User: A helical tryptophan sits in the middle of this site on a DUF4254 domain-containing protein from Nocardia. What surrounds it in the complex with my minibinder?

Target: MLRSARALAELHTRRAQVADPILIAEIDCRRGELIDDINEWVERELPGYRTGVALRTDVLGPMVDRMAGSWVAANRAIDRDGARSDTTHKHWYHLAELVDGYTDLVSGVATPPAR

Starting binder: MSLEKKIAIILIIILLAIILSFLPDAIKGADEEDEEAKEKKKEKIKEKKKYQSMFLKRLMKKAKELAQ

Co-folded model of the target and the binder:
């Protein structure tokens, strides 16, 4: 699972460096495989999760993928635009928003009304 | 600890693993040529580590709140 998450970040790094649509499609296909691996791990290792909320097992992989991509983009912004650019601040702010949003969602802070 | 909080902490652990895998010793691999170039590259990496450290602190704070 952790190896899959690291591989997702590496794929996002590679994706940002290529322009060939065929290579991009290959990278996205491998991202999909890693996303599936993460979802399968969650289903195997957190069986109590399935008794309450089945939807959460298939959303965790995409959440990890989005956070990994945002992390890579935020770090690339420093390399390309410098630490003090507005673009760098926006990327790091977005990353923080994703992490807070996803952790709140899965922890039940942003759950629907009790009805 | 509730299952929902466990899942949130797992997301944070995954992010920590990603962040730690992105902390290579790039300074050591590139810095054998001249002192001025070494100094500039070291300064840029220091600023990048500052962003990463601030974000790590944010993640640790979030994990602590979830563990309560």
């Amino acid at each position: 699972m952790l190896r899959s998450a690291r591989a997702l970040a590496e794929l996002h790094t590679r994706r940002a460096q290529v322009a060939d649509p065929i290579l991009i499609a290959e990278i996205d296909c491998r991202r999909g495989e890693l996303i599936d691996d993460i979802n399968e791990w969650v289903e195997r290792e957190l069986p109590g999760y399935r008794t309450g909320v089945a939807l959460r097992t298939d959303v965790l992989g995409p959440m990890v993928d989005r956070m990994a991509g945002s992390w890579v983009a935020a770090n690339r912004a420093i390399d390309r635009d410098g630490a003090r650019s507005d673009t760098t601040h926006k990327h790091w702010y977005h990353l923080a928003e994703l992490v807070d949003g996803y952790t709140d969602l899965v922890s039940g802070v942003a759950t629907p009304p009790a009805r | 600890m509730s299952l929902e909080k466990k899942i949130a902490i797992i997301l944070i652990i995954i992010l920590l693993a990603i962040i730690l895998s992105f902390l290579p010793d790039a300074i050591k691999g590139a810095d054998e040529e001249d002192e001025e170039a070494k100094e500039k590259k070291k300064e840029k990496i220091k600023e990048k580590k500052k962003y990463q450290s601030m974000f790590l602190k944010r993640l640790m704070k979030k994990a602590k709140e979830l563990a309560q």

Advisor: That tryptophan, the target's W71, lies among largely nonpolar helical surfaces and meets both binder helices. Every structure and binding effect here is computed, not measured. Each design is compared with the reference, the best so far.

User: The binder's Y51 rests against the target's I78, A83, T88, H89 and W92, hydrogen-bonding to H89 and the A83 backbone. Y51->K: good idea or bad idea for binding?

Advisor: Bad idea; predicted binding drops, and no reliable pose emerges. A flexible, charged lysine probably cannot replace a ring that both fills this pocket and hydrogen-bonds within it.

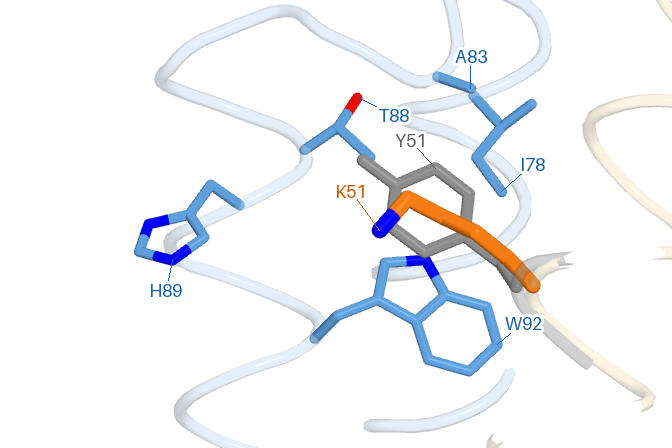
Y51->K beside target I78, H89 and W92, with the old side chain gray, the new orange and target residues blue. Throughout, dashed lines are the polar contacts of just the one model drawn; the text goes by what most predictions agree on, which may be fewer bonds.

User: Binder L15 touches target M67 and V99. K48 touches N75 and I78 and salt-bridges D79, while Q52 meets W71 and hydrogen-bonds to N75. What happens with L15->Y/K48->L/Q52->L?

Advisor: Predicted binding gets much weaker, with no dependable placement. Tyrosine may crowd the nonpolar surface, and the leucines cannot make those polar bonds, but the effects are inseparable.

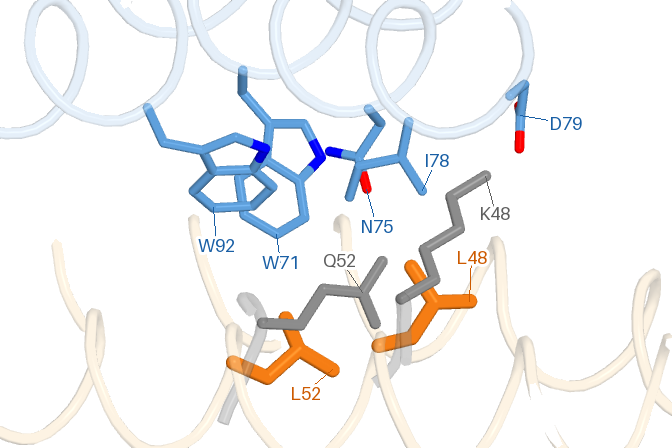
K48->L/Q52->L laid onto the earlier pose, near target W71, N75 and D79.

User: Binder E4 lies against target S107. Is the E4->L variant a poorer binder than the reference?

Advisor: No, it is predicted to be about equivalent. Leucine also touches S107, suggesting that the negative charge contributes little. The starting design remains the reference.

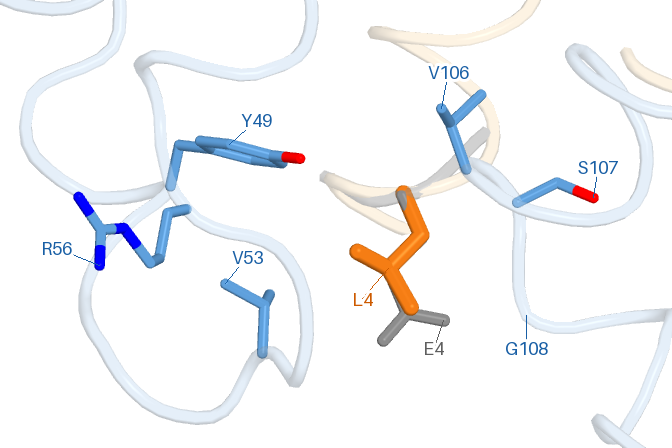
E4->L near target V53, V106 and S107.

User: Binder L3 touches target G48 and Y49, E4 touches S107, and R58 meets A96 and salt-bridges D100. Is L3->I/E4->R/R58->K something I'd regret ordering, binding-wise?

Advisor: No, it improves predicted binding and becomes the reference. Binder I3 now touches target L46, R4 reaches V53 and V106 as well as S107, and K58 keeps arginine's contacts. Binder L59 gains target V99, while I14 loses L2. Arginine's reach may help, though no edit is isolated.

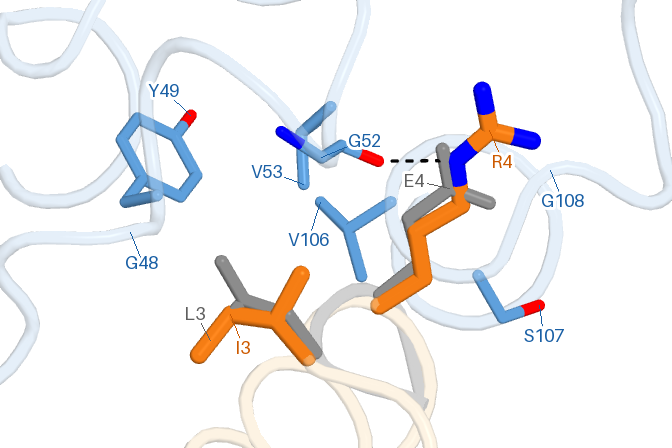
L3->I/E4->R near target Y49, V53, V106 and S107.

User: Binder L15 sits on target M67 and V99, K44 touches D79 and hydrogen-bonds to its backbone, and K48 meets N75, I78 and D79. L15->P/K44->Y/K48->A: good idea or bad?

Advisor: Bad idea; predicted binding falls sharply and the pose is uncertain. Proline probably disrupts the first helix, and removing both lysines takes positive charge away from target D79.

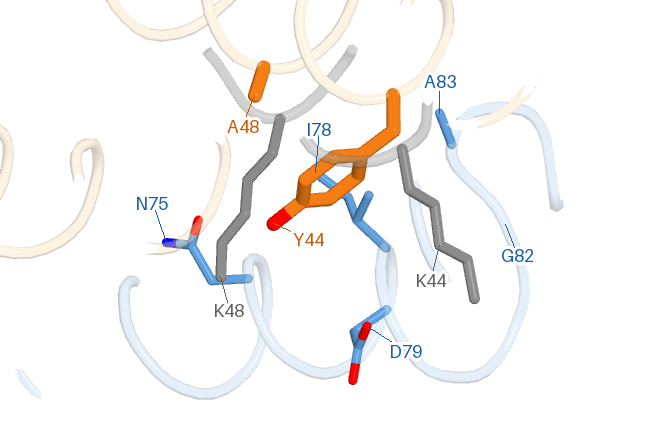
K44->Y/K48->A near target N75, I78 and D79.

User: Binder K48 still pairs with target D79, and L66 only grazes S107. What happens to binding with K48->D/L66->A?

Advisor: It is predicted to weaken greatly, without a convincing pose. Aspartate could be repelled by target D79, although the smaller side chain at binder position 66 may contribute too.

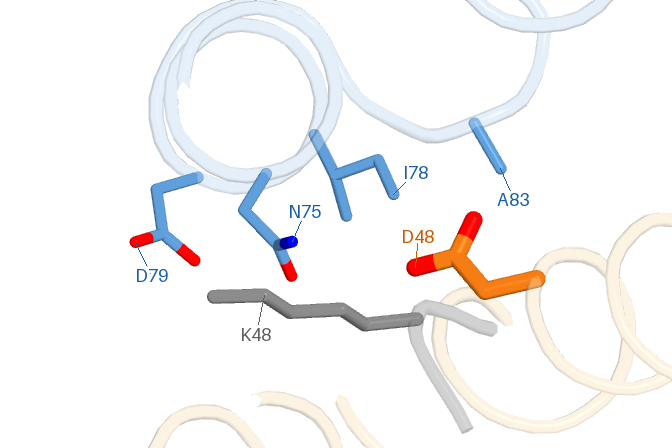
K48->D near target N75, I78 and D79.

User: Binder I7 nestles among target Y49, L60 and V106. Is I7->A a poorer binder than the reference?

Advisor: Yes, far poorer by prediction, with no settled pose. This lone edit suggests that the nonpolar pocket needs more filling than a methyl group provides.

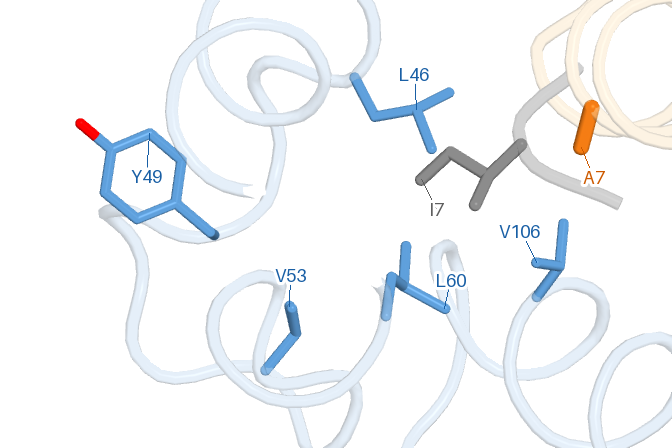
I7->A among target Y49, L60 and V106.

User: Binder F55 contacts target W71, W92, L95 and V99, L59 touches V99, and L66 brushes S107. Would I regret ordering F55->I/L59->A/L66->Q?

Advisor: Probably; computed binding gets much worse, and the binder cannot be placed reliably. Shrinking both F55 and L59 plausibly leaves a gap over the nonpolar patch around target V99.

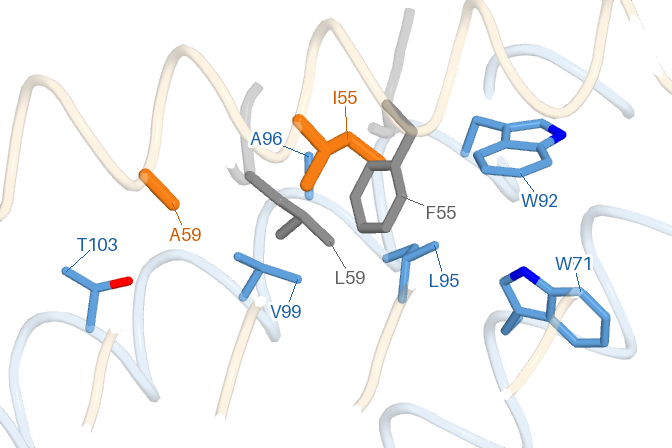
F55->I/L59->A near target W92, L95 and V99.

User: Binder I14 touches target M1 and V64, and K48 meets N75 and I78 while salt-bridging D79. Is I14->A/K48->Y a good idea or a bad one?

Advisor: Good idea; predicted affinity rises, making this the reference. Binder A14 retains M1 and V64, and Y48 retains N75 and I78 without the salt bridge. Binder I3, L11 and I13 gain target Y49, M63 and L2 respectively, while F22 loses A9 and K44 loses its hydrogen bond to D79. Alanine may let the helix settle, or tyrosine may cover I78 better; either could be responsible.

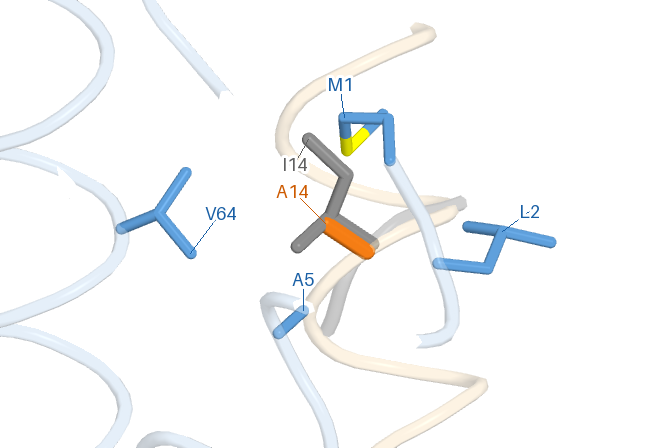
I14->A near target M1, L2 and V64.

User: Binder F22, in the loop, lies on target W71, V72 and N75, and F55 on W92, L95, A96 and V99. What happens with F22->Q/F55->Y?

Advisor: Modelled binding gets much weaker, and no trustworthy pose appears. Glutamine gives up a ring beside target W71, and tyrosine may bury a hydroxyl without a partner.

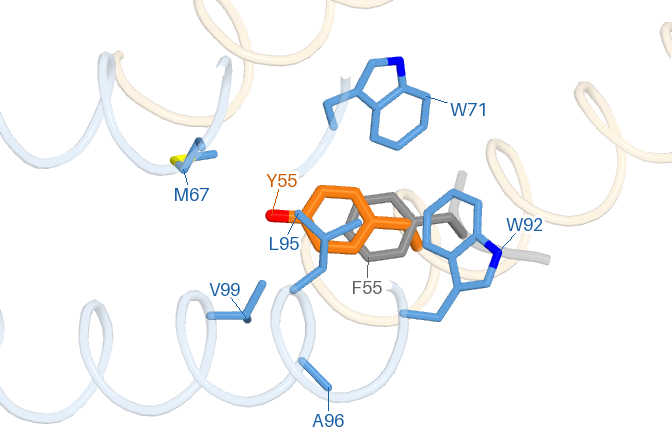
F55->Y near target W92, L95, A96 and V99.

User: Binder R4 touches target V53, V106 and S107 and now hydrogen-bonds to the L105 and V106 backbone. I12 touches T103, and Y48 touches N75 and I78. Is R4->K/I12->L/Y48->Q a poorer binder?

Advisor: Yes, much poorer in the prediction. Binder K4 keeps only S107, L12 keeps T103, and Q48 keeps only I78. Binder I3 loses target L46, though L11 gains L60 and K44 regains its D79 hydrogen bond. Arginine's branched tip can bridge backbone carbonyls at a helix end, so losing it may matter, as may losing the tyrosine ring.

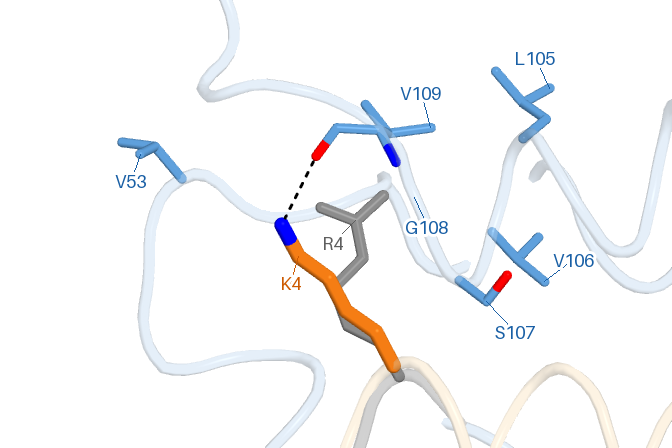
R4->K near target V53, L105, V106 and S107.

User: Binder L11 fits among target M63, M67, Y102 and V106, and S21 touches R6. Is L11->F/S21->T an order I'd regret?

Advisor: Probably; expected binding is far worse, with the pose unresolved. Phenylalanine may overfill leucine's pocket, and threonine's extra methyl could also interfere.

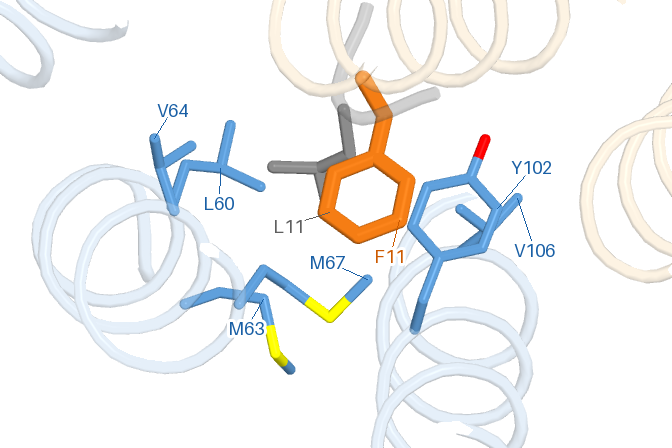
L11->F among target M63, M67, Y102 and V106.

User: Binder L11 occupies that same pocket, E47 touches target A83, and Y48 touches N75 and I78. Good idea or bad: L11->I/E47->Y/Y48->E?

Advisor: Bad idea; predicted binding drops steeply, leaving no credible pose. Isoleucine branches closer to the backbone and may fit poorly, while glutamate brings negative charge near target D79. The new tyrosine's role is unclear.

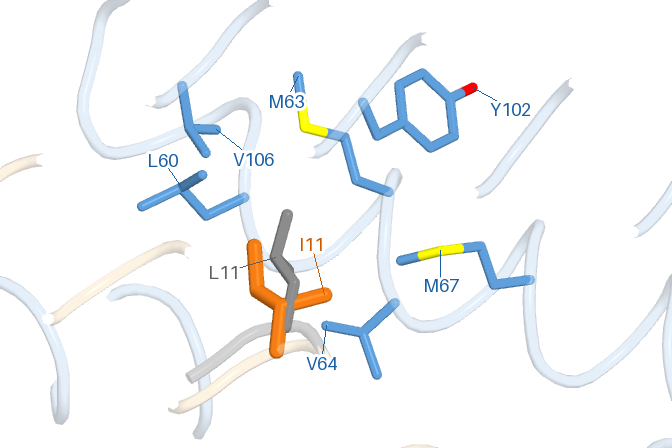
L11->I among target M63, M67, Y102 and V106.

User: Binder A26, in the loop, just skims target D79. What happens to binding with A26->R?

Advisor: It gets weaker in the prediction. Despite the nearby acid, R26 makes no lasting contact with the target, though binder A17 gains target R6. The contacts do not explain the decline.

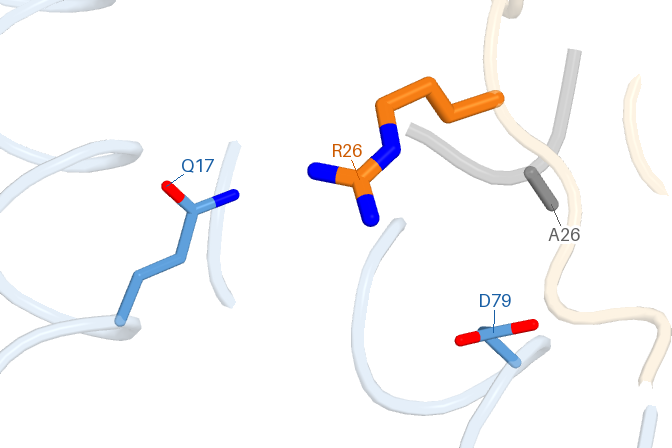
A26->R near target Q17 and D79.

User: Binder L59 touches target V99. Is L59->A by itself a poorer binder than the reference?

Advisor: Yes, it is predicted to be far poorer, with no firm placement. Leucine probably seals the nonpolar patch and may brace the binder's helices too. This edit could account for much of the earlier F55->I/L59->A/L66->Q loss.

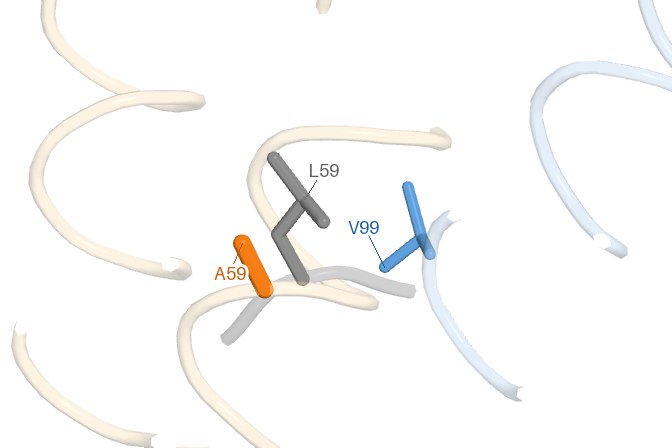
L59->A beside target V99.

User: Binder R4 meets target V53 and the helix end from L105 to S107, and F22 covers W71, V72 and N75. Would I regret R4->Y/F22->L?

Advisor: Probably; computed binding worsens greatly and the pose is unreliable. Tyrosine is unlikely to reproduce arginine's backbone hydrogen bonds, and leucine offers target W71 no aromatic face.

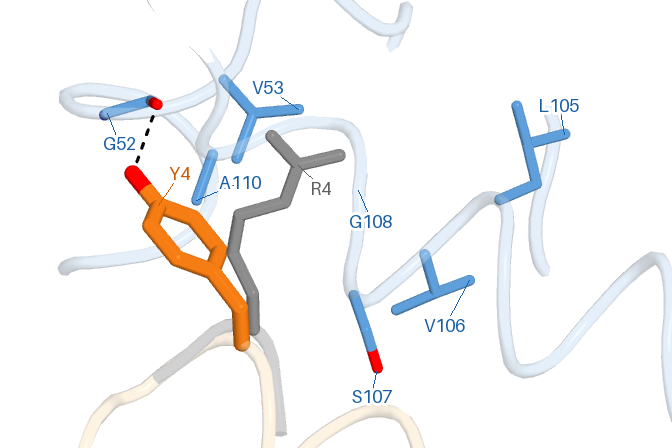
R4->Y near target V53, L105, V106 and S107.

User: Binder K5 lightly brushes target S107, A17 touches L2, and S21 touches R6. K5->Y/A17->V/S21->D: good idea or bad?

Advisor: Bad idea; modelled binding falls a long way, without a well-defined pose. Aspartate might seem to suit target R6, but both it and valine favor helices less than alanine does and may crowd this face. The cause stays open.

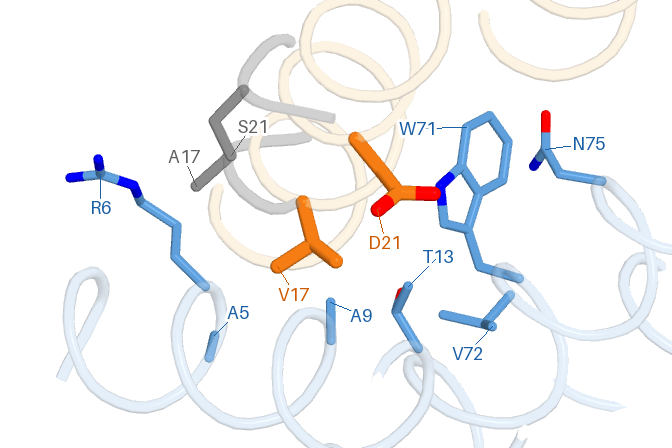
A17->V/S21->D laid onto the earlier pose, near target A5, R6 and A9.

User: Binder I7 contacts target L46, Y49, L60 and V106, A14 contacts M1 and V64, and Y51 fills its pocket by H89 and W92. What happens with I7->W/A14->I/Y51->W?

Advisor: Predicted binding gets much weaker, and the placement is doubtful. Isoleucine was accommodated at binder position 14 earlier, so the tryptophans are likelier causes. Either could overfill its pocket, and W51 lacks tyrosine's hydroxyl.

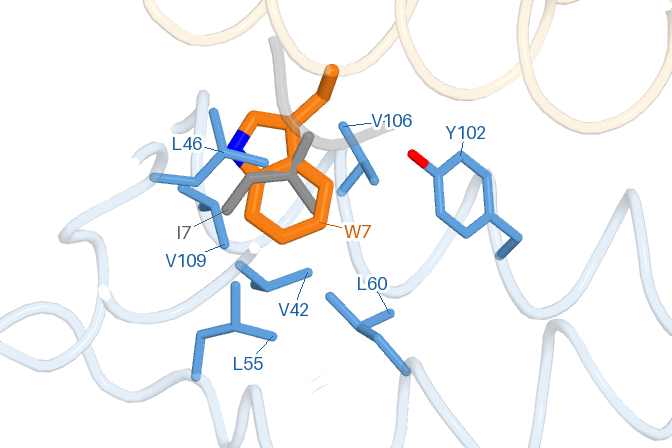
I7->W near target L46, L60 and V106.

User: Binder Q52 rests against target W71. Is Q52->K a poorer binder than the reference?

Advisor: No, it is predicted to be a better binder and becomes the reference. K52 still touches W71. Binder I7 loses target L46, and Y51 loses its packing against H89 but keeps the hydrogen bond. Lysine's positive charge may interact favorably with the tryptophan ring, though the contacts alone do not establish that.

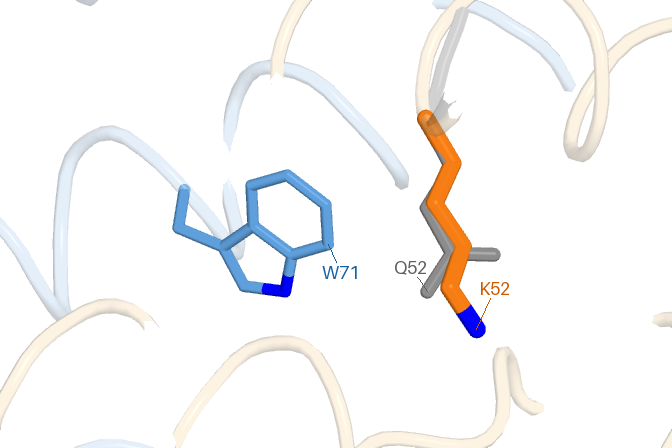
Q52->K beside target W71.

User: Which design comes out best, and what does this target want?

Advisor: The best carries L3->I/E4->R/I14->A/K48->Y/Q52->K/R58->K. It is predicted to bind far better than the starting design, with a confidently modelled interface.

Final binder: MSIRKKIAIILIIALLAIILSFLPDAIKGADEEDEEAKEKKKEKIKEYKKYKSMFLKKLMKKAKELAQ

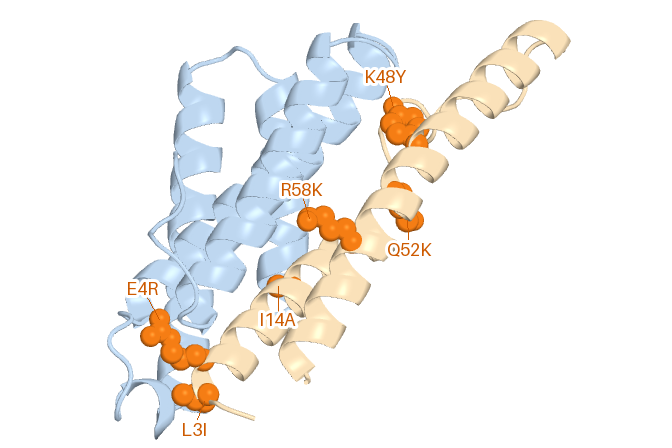
The final complex, with the target pale blue, the binder pale orange and changed side chains as orange spheres.

The predictions favor well-fitted nonpolar side chains along both binder helices. Single edits support I7 among target Y49, L60 and V106, L59 against V99, and Y51 in the pocket by H89 and W92. They also favor lysine over glutamine at binder position 52, beside target W71.

Combined edits give less certain support to binder L11 and L15 near target M67, aromatic F22 by W71, and F55 by W92. The same goes for binder R4 bonding to the target's L105 and V106 backbone, and small A14 together with Y48. At the edge, binder K58 and K62 pair with target D100 and D104.

The predictions argue against shrinking binder I7 or L59, swapping Y51 for lysine, or placing arginine at position 26. More tentatively, they disfavor oversized rings at binder positions 7, 11 and 51, proline in the first helix, and acids at position 48 near target D79.